Researcher: A glutamate on a helix marks this site on the phage head-tail adapter protein from Dielma fastidiosa. How does the nanobody meet it?

Target: METTIQLFNEVSLSYDADGNANIADSRTVFAEVCSIGSNEFYKAAVNGLKASKMFRVFFADYHNENMVLFNHEVQAVYRTYYDEKSDKYELYCNEV

Starting nanobody: QVQLVESGGSLVQPGGSLRLSCAASGRPLNLGVVGWFRQAPGKEREFVAAINLVDGERNYADSAKGRFTLSRDNTKNTVYLQMNSLKPDDTAVYYCAARLSGVGSLEEDEFAYWGQGTQVTVSS

Folding the sequences together gives this model.
């Protein structure tokens, strides 16, 4: 599935008194939302990670951000992989 | 908000041992990295050790290698720092720090959550 996501660093994240997330500095990029493979899904579940997604972003769009906002949900990057054939980073994320 | 509470700091003689605890509570609670930093009077805060809670990898500053050991207790959302062979140079306020993401460096500016600190004093 193709969409946009916001990339940001965790230190840009804060929560107001009502519990709403505020992100001081983020970048909107195109991404492909992917299901993770069965091995990655199993490994994530054994480690207790909630609902993992993977986002594929163009190499030029990724500046080593460690957080993703997708569908109003804050996601934490727990693993990255650079796919040389497609020139994209794969960002493996868990819900926080 | 995630809240971190350190405990276990005390006065100990050189060569002694202490076990520090960092208990995490609140929301969000899926922490990616928990680390320990310390600050001696008049000095900059420095990295001591960190554990990646996603894959279990541990990293130690050179000053801590061989003497300090990290562990975790998932039933209590608690990370421990076992400090052995303590020296006067280890005297400092020890801070627990955490972040949600499992990737990135161990520089202190990449940690979003901080405890209030626990005093460790190594003196004869």
């Amino acid at each position: 599935m193709e969409t946009t996501i916001q990339l940001f660093n965790e230190v840009s994240l804060s929560y107001d008194a009502d519990g709403n997330a505020n992100i001081a500095d983020s970048r909107t990029v195109f991404a492909e939302v992917c299901s993770i493979g069965s091995n990655e899904f199993y490994k994530a579940a054994v480690n207790g990670l909630k609902a993992s997604k993977m986002f594929r972003v163009f190499f030029a769009d990724y500046h080593n951000e460690n957080m993703v906002l997708f569908n109003h949900e804050v996601q934490a990057v727990y693993r990255t992989y650079y796919d040389e054939k497609s020139d994209k980073y794969e960002l493996y994320c868990n819900e926080v | 908000q995630v809240q971190l509470v350190e405990s276990g700091g005390s006065l100990v003689q050189p060569g002694g041992s202490l076990r520090l605890s960092c208990a995490a509570s609140g929301r969000p609670l899926n922490l990616g990295v928990v680390g320990w930093f310390r600050q001696a009077p008049g000095k900059e805060r420095e990295f001591v050790a960190a554990i990646n809670l996603v894959d279990g990898e541990r990293n130690y500053a050179d000053s801590a290698k061989g003497r300090f050991t990290l562990s975790r207790d998932n039933t209590k959302n608690t990370v421990y720092l076992q400090m052995n062979s303590l020296k006067p140079d280890d005297t400092a306020v020890y801070y627990c720090a955490a972040r949600l993401s499992g990737v990135g460096s161990l520089e202190e500016d990449e940690f979003a959550y901080w405890g209030q600190g626990t005093q460790v004093t190594v003196s004869s």

Modeller: Every structure and binding effect here is a computational prediction, not a measurement. That glutamate, target E10, touches binder L100, S101 and A112 in CDR3. The same loop lies along target N66, V77 and Y78, while CDR1 reaches target E95 and V96, and CDR2 reaches target L49.

Researcher: Would S101K with G102K, in CDR3, mature affinity?

Modeller: No, predicted affinity erodes. Binder S101 hydrogen-bonds to the backbone of target N66 and V77, and G102 pairs backbones with V77. The mutant cannot be placed reliably, perhaps because two long lysines crowd that close approach.

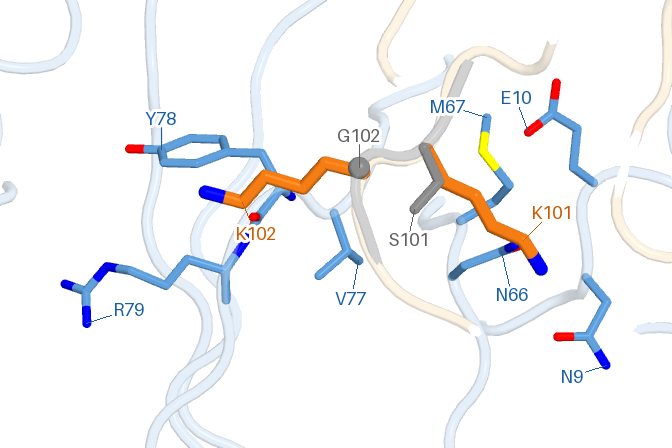
S101K and G102K overlaid on the earlier pose near target N66 and V77, with old side chains gray, new ones orange and target residues blue. Each close-up shows one of several predicted models, with close polar atoms joined by dashes; some don't hold up in repeat predictions, and the text doesn't count them.

Researcher: What happens with V54Y in CDR2 and L100V in CDR3?

Modeller: Predicted binding stays about level, so the starting design remains the incumbent. Tyrosine keeps valine's contacts with target N47, L49 and Y78. Binder V100 holds target E10 and V96 but loses M67, while binder N30 gains target L49.

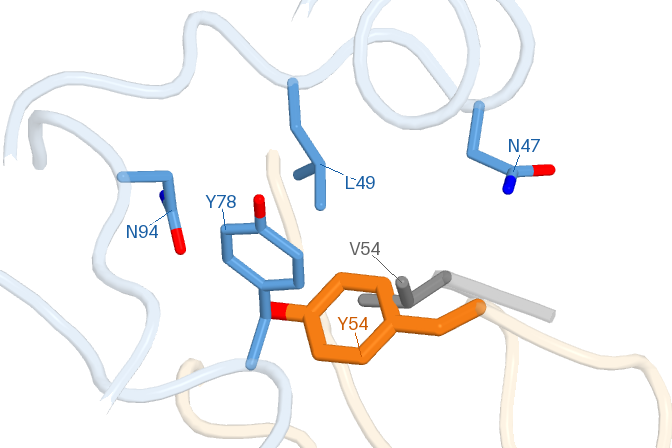
V54Y beside target N47, L49 and Y78.

Researcher: Do L100H and G102P leave the target bound more firmly?

Modeller: Yes, far more firmly in the prediction, and this mutant becomes the incumbent. Histidine gives up target M67 but adds a side-chain hydrogen bond to E10, which leucine cannot make. Proline trades glycine's backbone bond to target V77 for packing against Y78, and may stiffen the loop. Neither change can be credited alone.

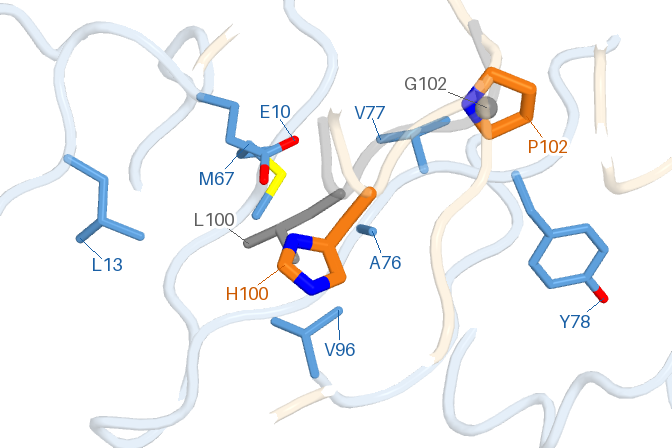
L100H and G102P among target E10, V77, Y78 and V96.

Researcher: Is S101Y likely to strengthen binding?

Modeller: No, it is predicted to weaken it. Tyrosine still hydrogen-bonds to target N66, but serine's bonds to E10 and the V77 backbone disappear. Binder Y113 gains a bond to target E10, apparently without compensating.

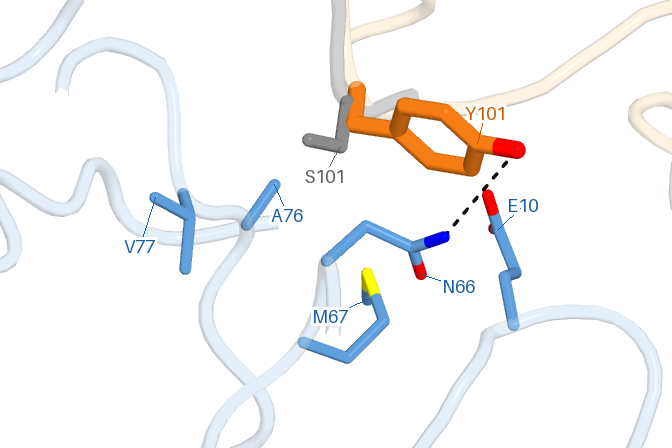
S101Y near target E10, N66 and V77.

Researcher: Would H100K count as affinity-maturing?

Modeller: No, modelled affinity drops. Lysine keeps the backbone bond to target E10 but loses histidine's side-chain bond and packing there, and binder Q1, P28 and A112 lose contacts too. Geometry seems to matter more than simply offering a positive charge.

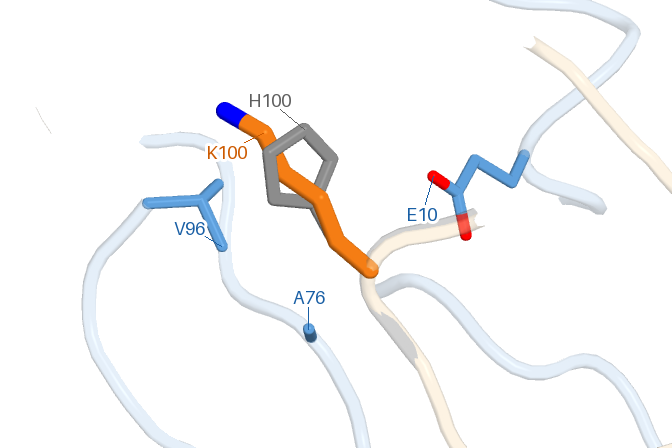
H100K near target E10 and V96.

Researcher: What does S101I do to binding?

Modeller: Predicted binding decreases sharply, and no dependable pose emerges. Isoleucine is branched and has no hydroxyl, so it probably cannot replace serine against the backbone of target N66 and V77.

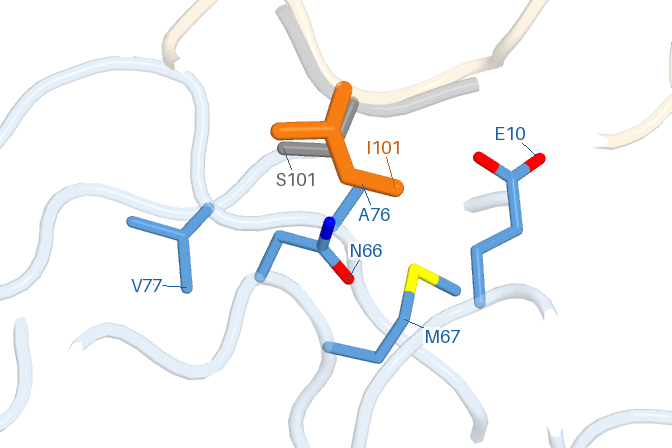
S101I beside target N66 and V77.

Researcher: Do V54L and A112D give a firmer hold than the incumbent?

Modeller: No, the computed hold is much looser. Binder V54 rests on target L49, and binder A112 on target E10 and V11, but the mutant's placement is uncertain. Aspartate may repel E10, though the changes are not separated.

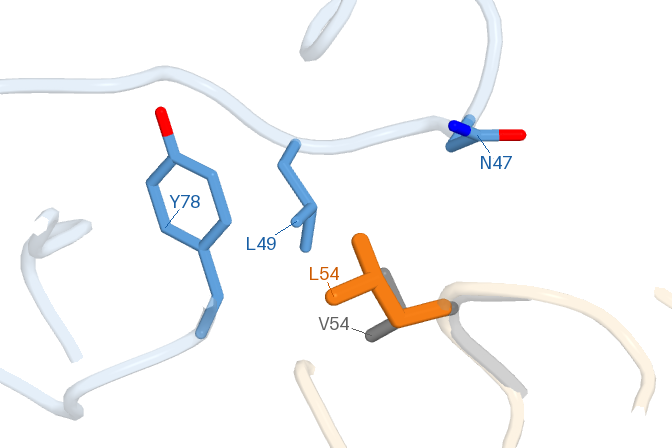
V54L overlaid on the earlier pose near target N47, L49 and Y78.

Researcher: Are N30G in CDR1 and P102R likely to strengthen binding?

Modeller: No, a large weakening is expected. Glycine loses asparagine's hydrogen bond to the backbone of target E95. Arginine still lies against target Y78 but lacks proline's rigidity. Either could be responsible.

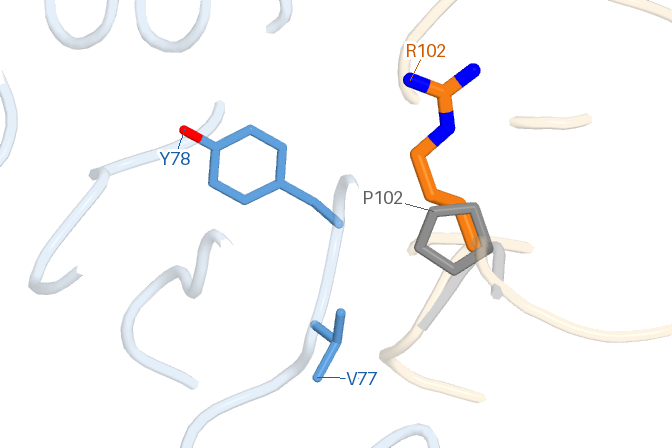
P102R beside target V77 and Y78.

Researcher: Would R99A with S101L, both in CDR3, mature affinity?

Modeller: No, predicted affinity erodes severely. Binder R99 only grazes target E10 and N66, whereas S101 makes hydrogen bonds. The missing hydroxyl is a plausible cause, but with two changes and no trustworthy pose, that remains an inference.

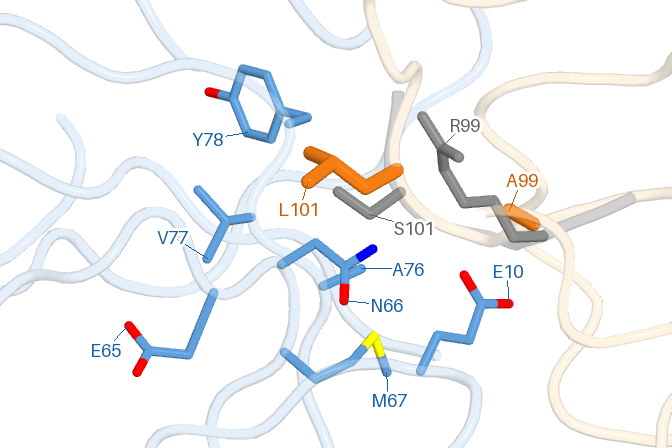
R99A and S101L near target E10, N66 and V77.

Researcher: What happens with D109L and E110V, further along CDR3?

Modeller: Modelled binding stays roughly put, so neither is kept. Both positions only brush target V11 before and after, suggesting their charges matter little here. Target E10 gains a hydrogen bond from binder Y113 and loses one from binder S101.

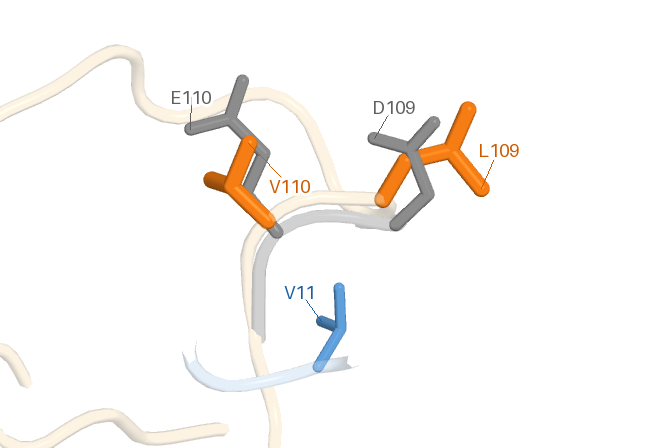
D109L and E110V near target V11.

Researcher: Is the target held more firmly with N30W and S101L?

Modeller: No, far less firmly, by prediction. Bulky hydrophobic groups replace two side chains that bond to the target backbone, at E95 and at N66 and V77 respectively. The mutant finds no convincing position, so its contacts are unknown.

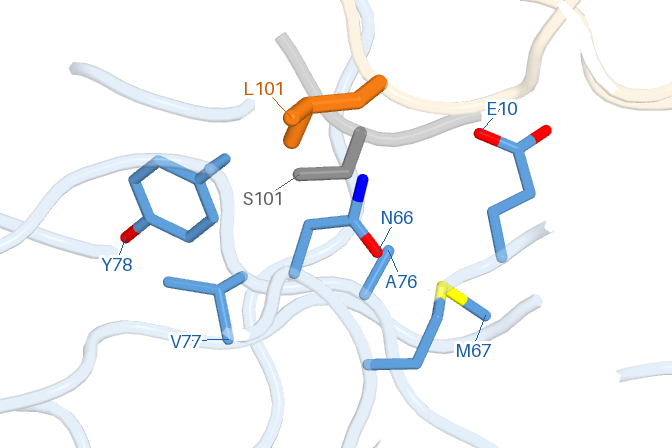
S101L among target N66, V77 and Y78.

Researcher: Is F111D, in CDR3, likely to strengthen binding?

Modeller: No, predicted binding is far weaker. Phenylalanine skims target V11, and aspartate skims N9, E10 and V11. The pose shifts, and binder H100 loses its side-chain bond to target E10. The ring may support the loop, or the new charge may repel that glutamate.

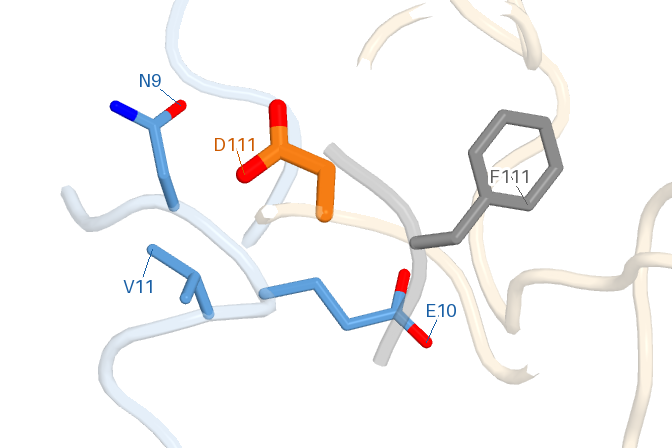
F111D near target N9, E10 and V11.

Researcher: Would R99M with S101T be affinity-maturing?

Modeller: No, computed affinity falls steeply, with no reliable pose. Threonine keeps a hydroxyl, but its extra methyl may spoil the approach to target N66 and V77. Losing binder R99 could also matter, despite its faint contacts.

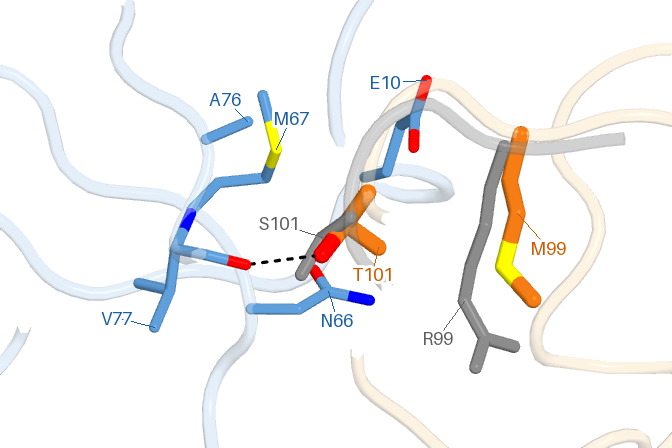
R99M and S101T near target E10, N66 and V77.

Researcher: What happens with Y113H, at the end of CDR3?

Modeller: Predicted binding increases, making this the incumbent. Tyrosine hardly reaches target E10, whereas histidine hydrogen-bonds to it, although binder S101 loses its backbone bond there. The smaller ring probably positions a donor better for the carboxylate.

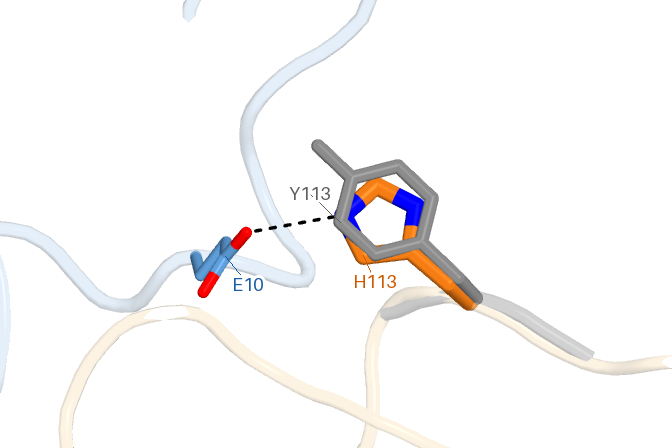
Y113H beside target E10.

Researcher: Does R27Y, in CDR1, hold the target more firmly?

Modeller: No, about as firmly in the model, and the incumbent stands. Neither residue makes lasting contact. Binder N30 and L31 gain contacts along target N47 to L49, while binder V54 loses its own there and S101 loses a bond to target N66. These may cancel out.

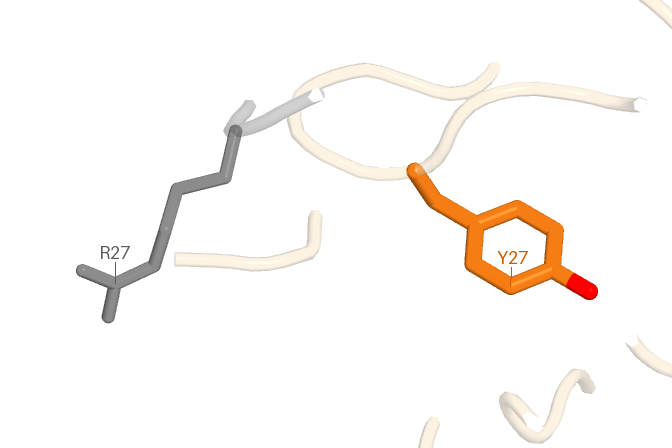
R27Y, with the old binder overlaid on the new pose and no target residue close enough to draw.

Researcher: Are S101I and D109Y together likely to strengthen binding?

Modeller: No, they are predicted to weaken it greatly, leaving the pose unresolved. Binder D109 is marginal, near target V11. Isoleucine alone already does comparable harm, so losing serine's bonds to target N66 and V77 probably suffices.

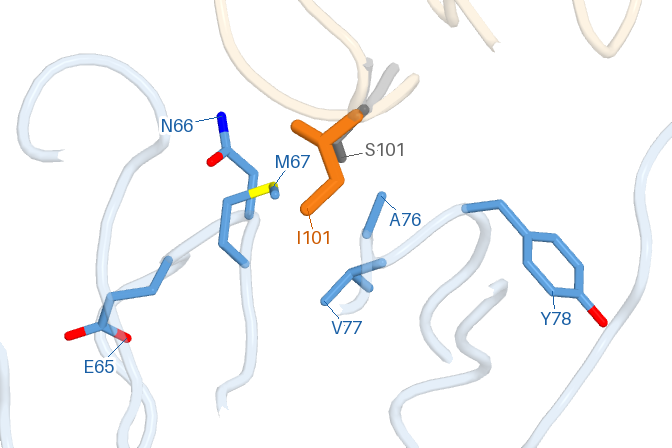
S101I overlaid on the earlier pose near target N66 and V77.

Researcher: Would P28A in CDR1 with V103I in CDR3 mature affinity?

Modeller: Yes, predicted affinity matures, and both are kept. In the incumbent, P28 has no stable contact, whereas alanine settles against target V96. Isoleucine retains valine's backbone bond to target N66 and its packing on N66 and V77. A freer CDR1 or fuller packing could explain the gain.

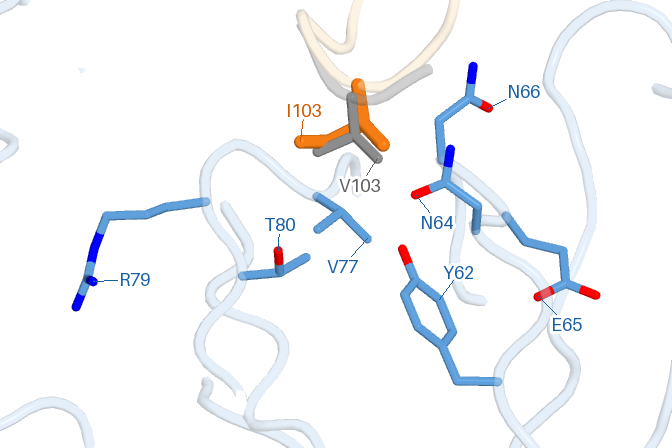
V103I among target Y62, N66, V77 and R79.

Researcher: Which design is best overall?

Modeller: The one carrying P28A, L100H, G102P, V103I and Y113H. It has a confidently modelled interface and is predicted to bind far better than the start.

Its sequence: QVQLVESGGSLVQPGGSLRLSCAASGRALNLGVVGWFRQAPGKEREFVAAINLVDGERNYADSAKGRFTLSRDNTKNTVYLQMNSLKPDDTAVYYCAARHSPIGSLEEDEFAHWGQGTQVTVSS

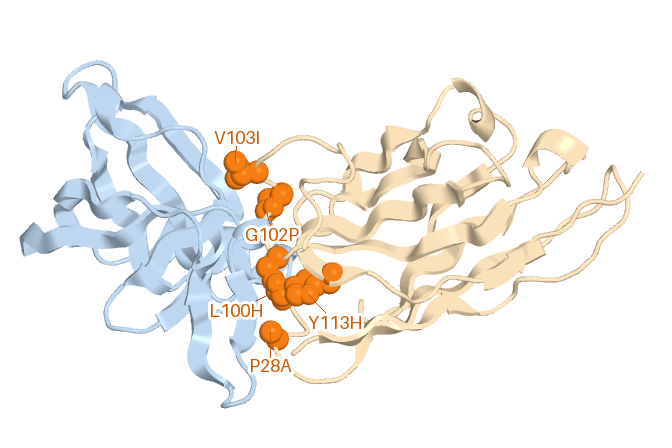
The final complex, with the target pale blue, the binder pale orange and side chains that differ from the start as orange spheres.

Researcher: What does this target want from a binder?

Modeller: The predictions favor a CDR3 that offers target E10 well-placed hydrogen-bond donors, with histidines at binder 100 and 113 and a small, uncharged alanine at 112. They favor serine at 101 against the target backbone, then proline at 102 on target Y78 and an aliphatic residue at 103 on target N66 and V77. In CDR1, alanine at 28 meets target V96 and asparagine at 30 bonds to target E95. The gains at 100 and 102, and at 28 and 103, are seen only as pairs.

Above all, they disfavor replacing binder S101, since every mutant that does so fares worse. Lysine at 100 and aspartate at 111 are also poor choices, as aspartate at 112 may be. Binder positions 27, 109 and 110 appear tolerant, but the changes tried there bring no predicted gain.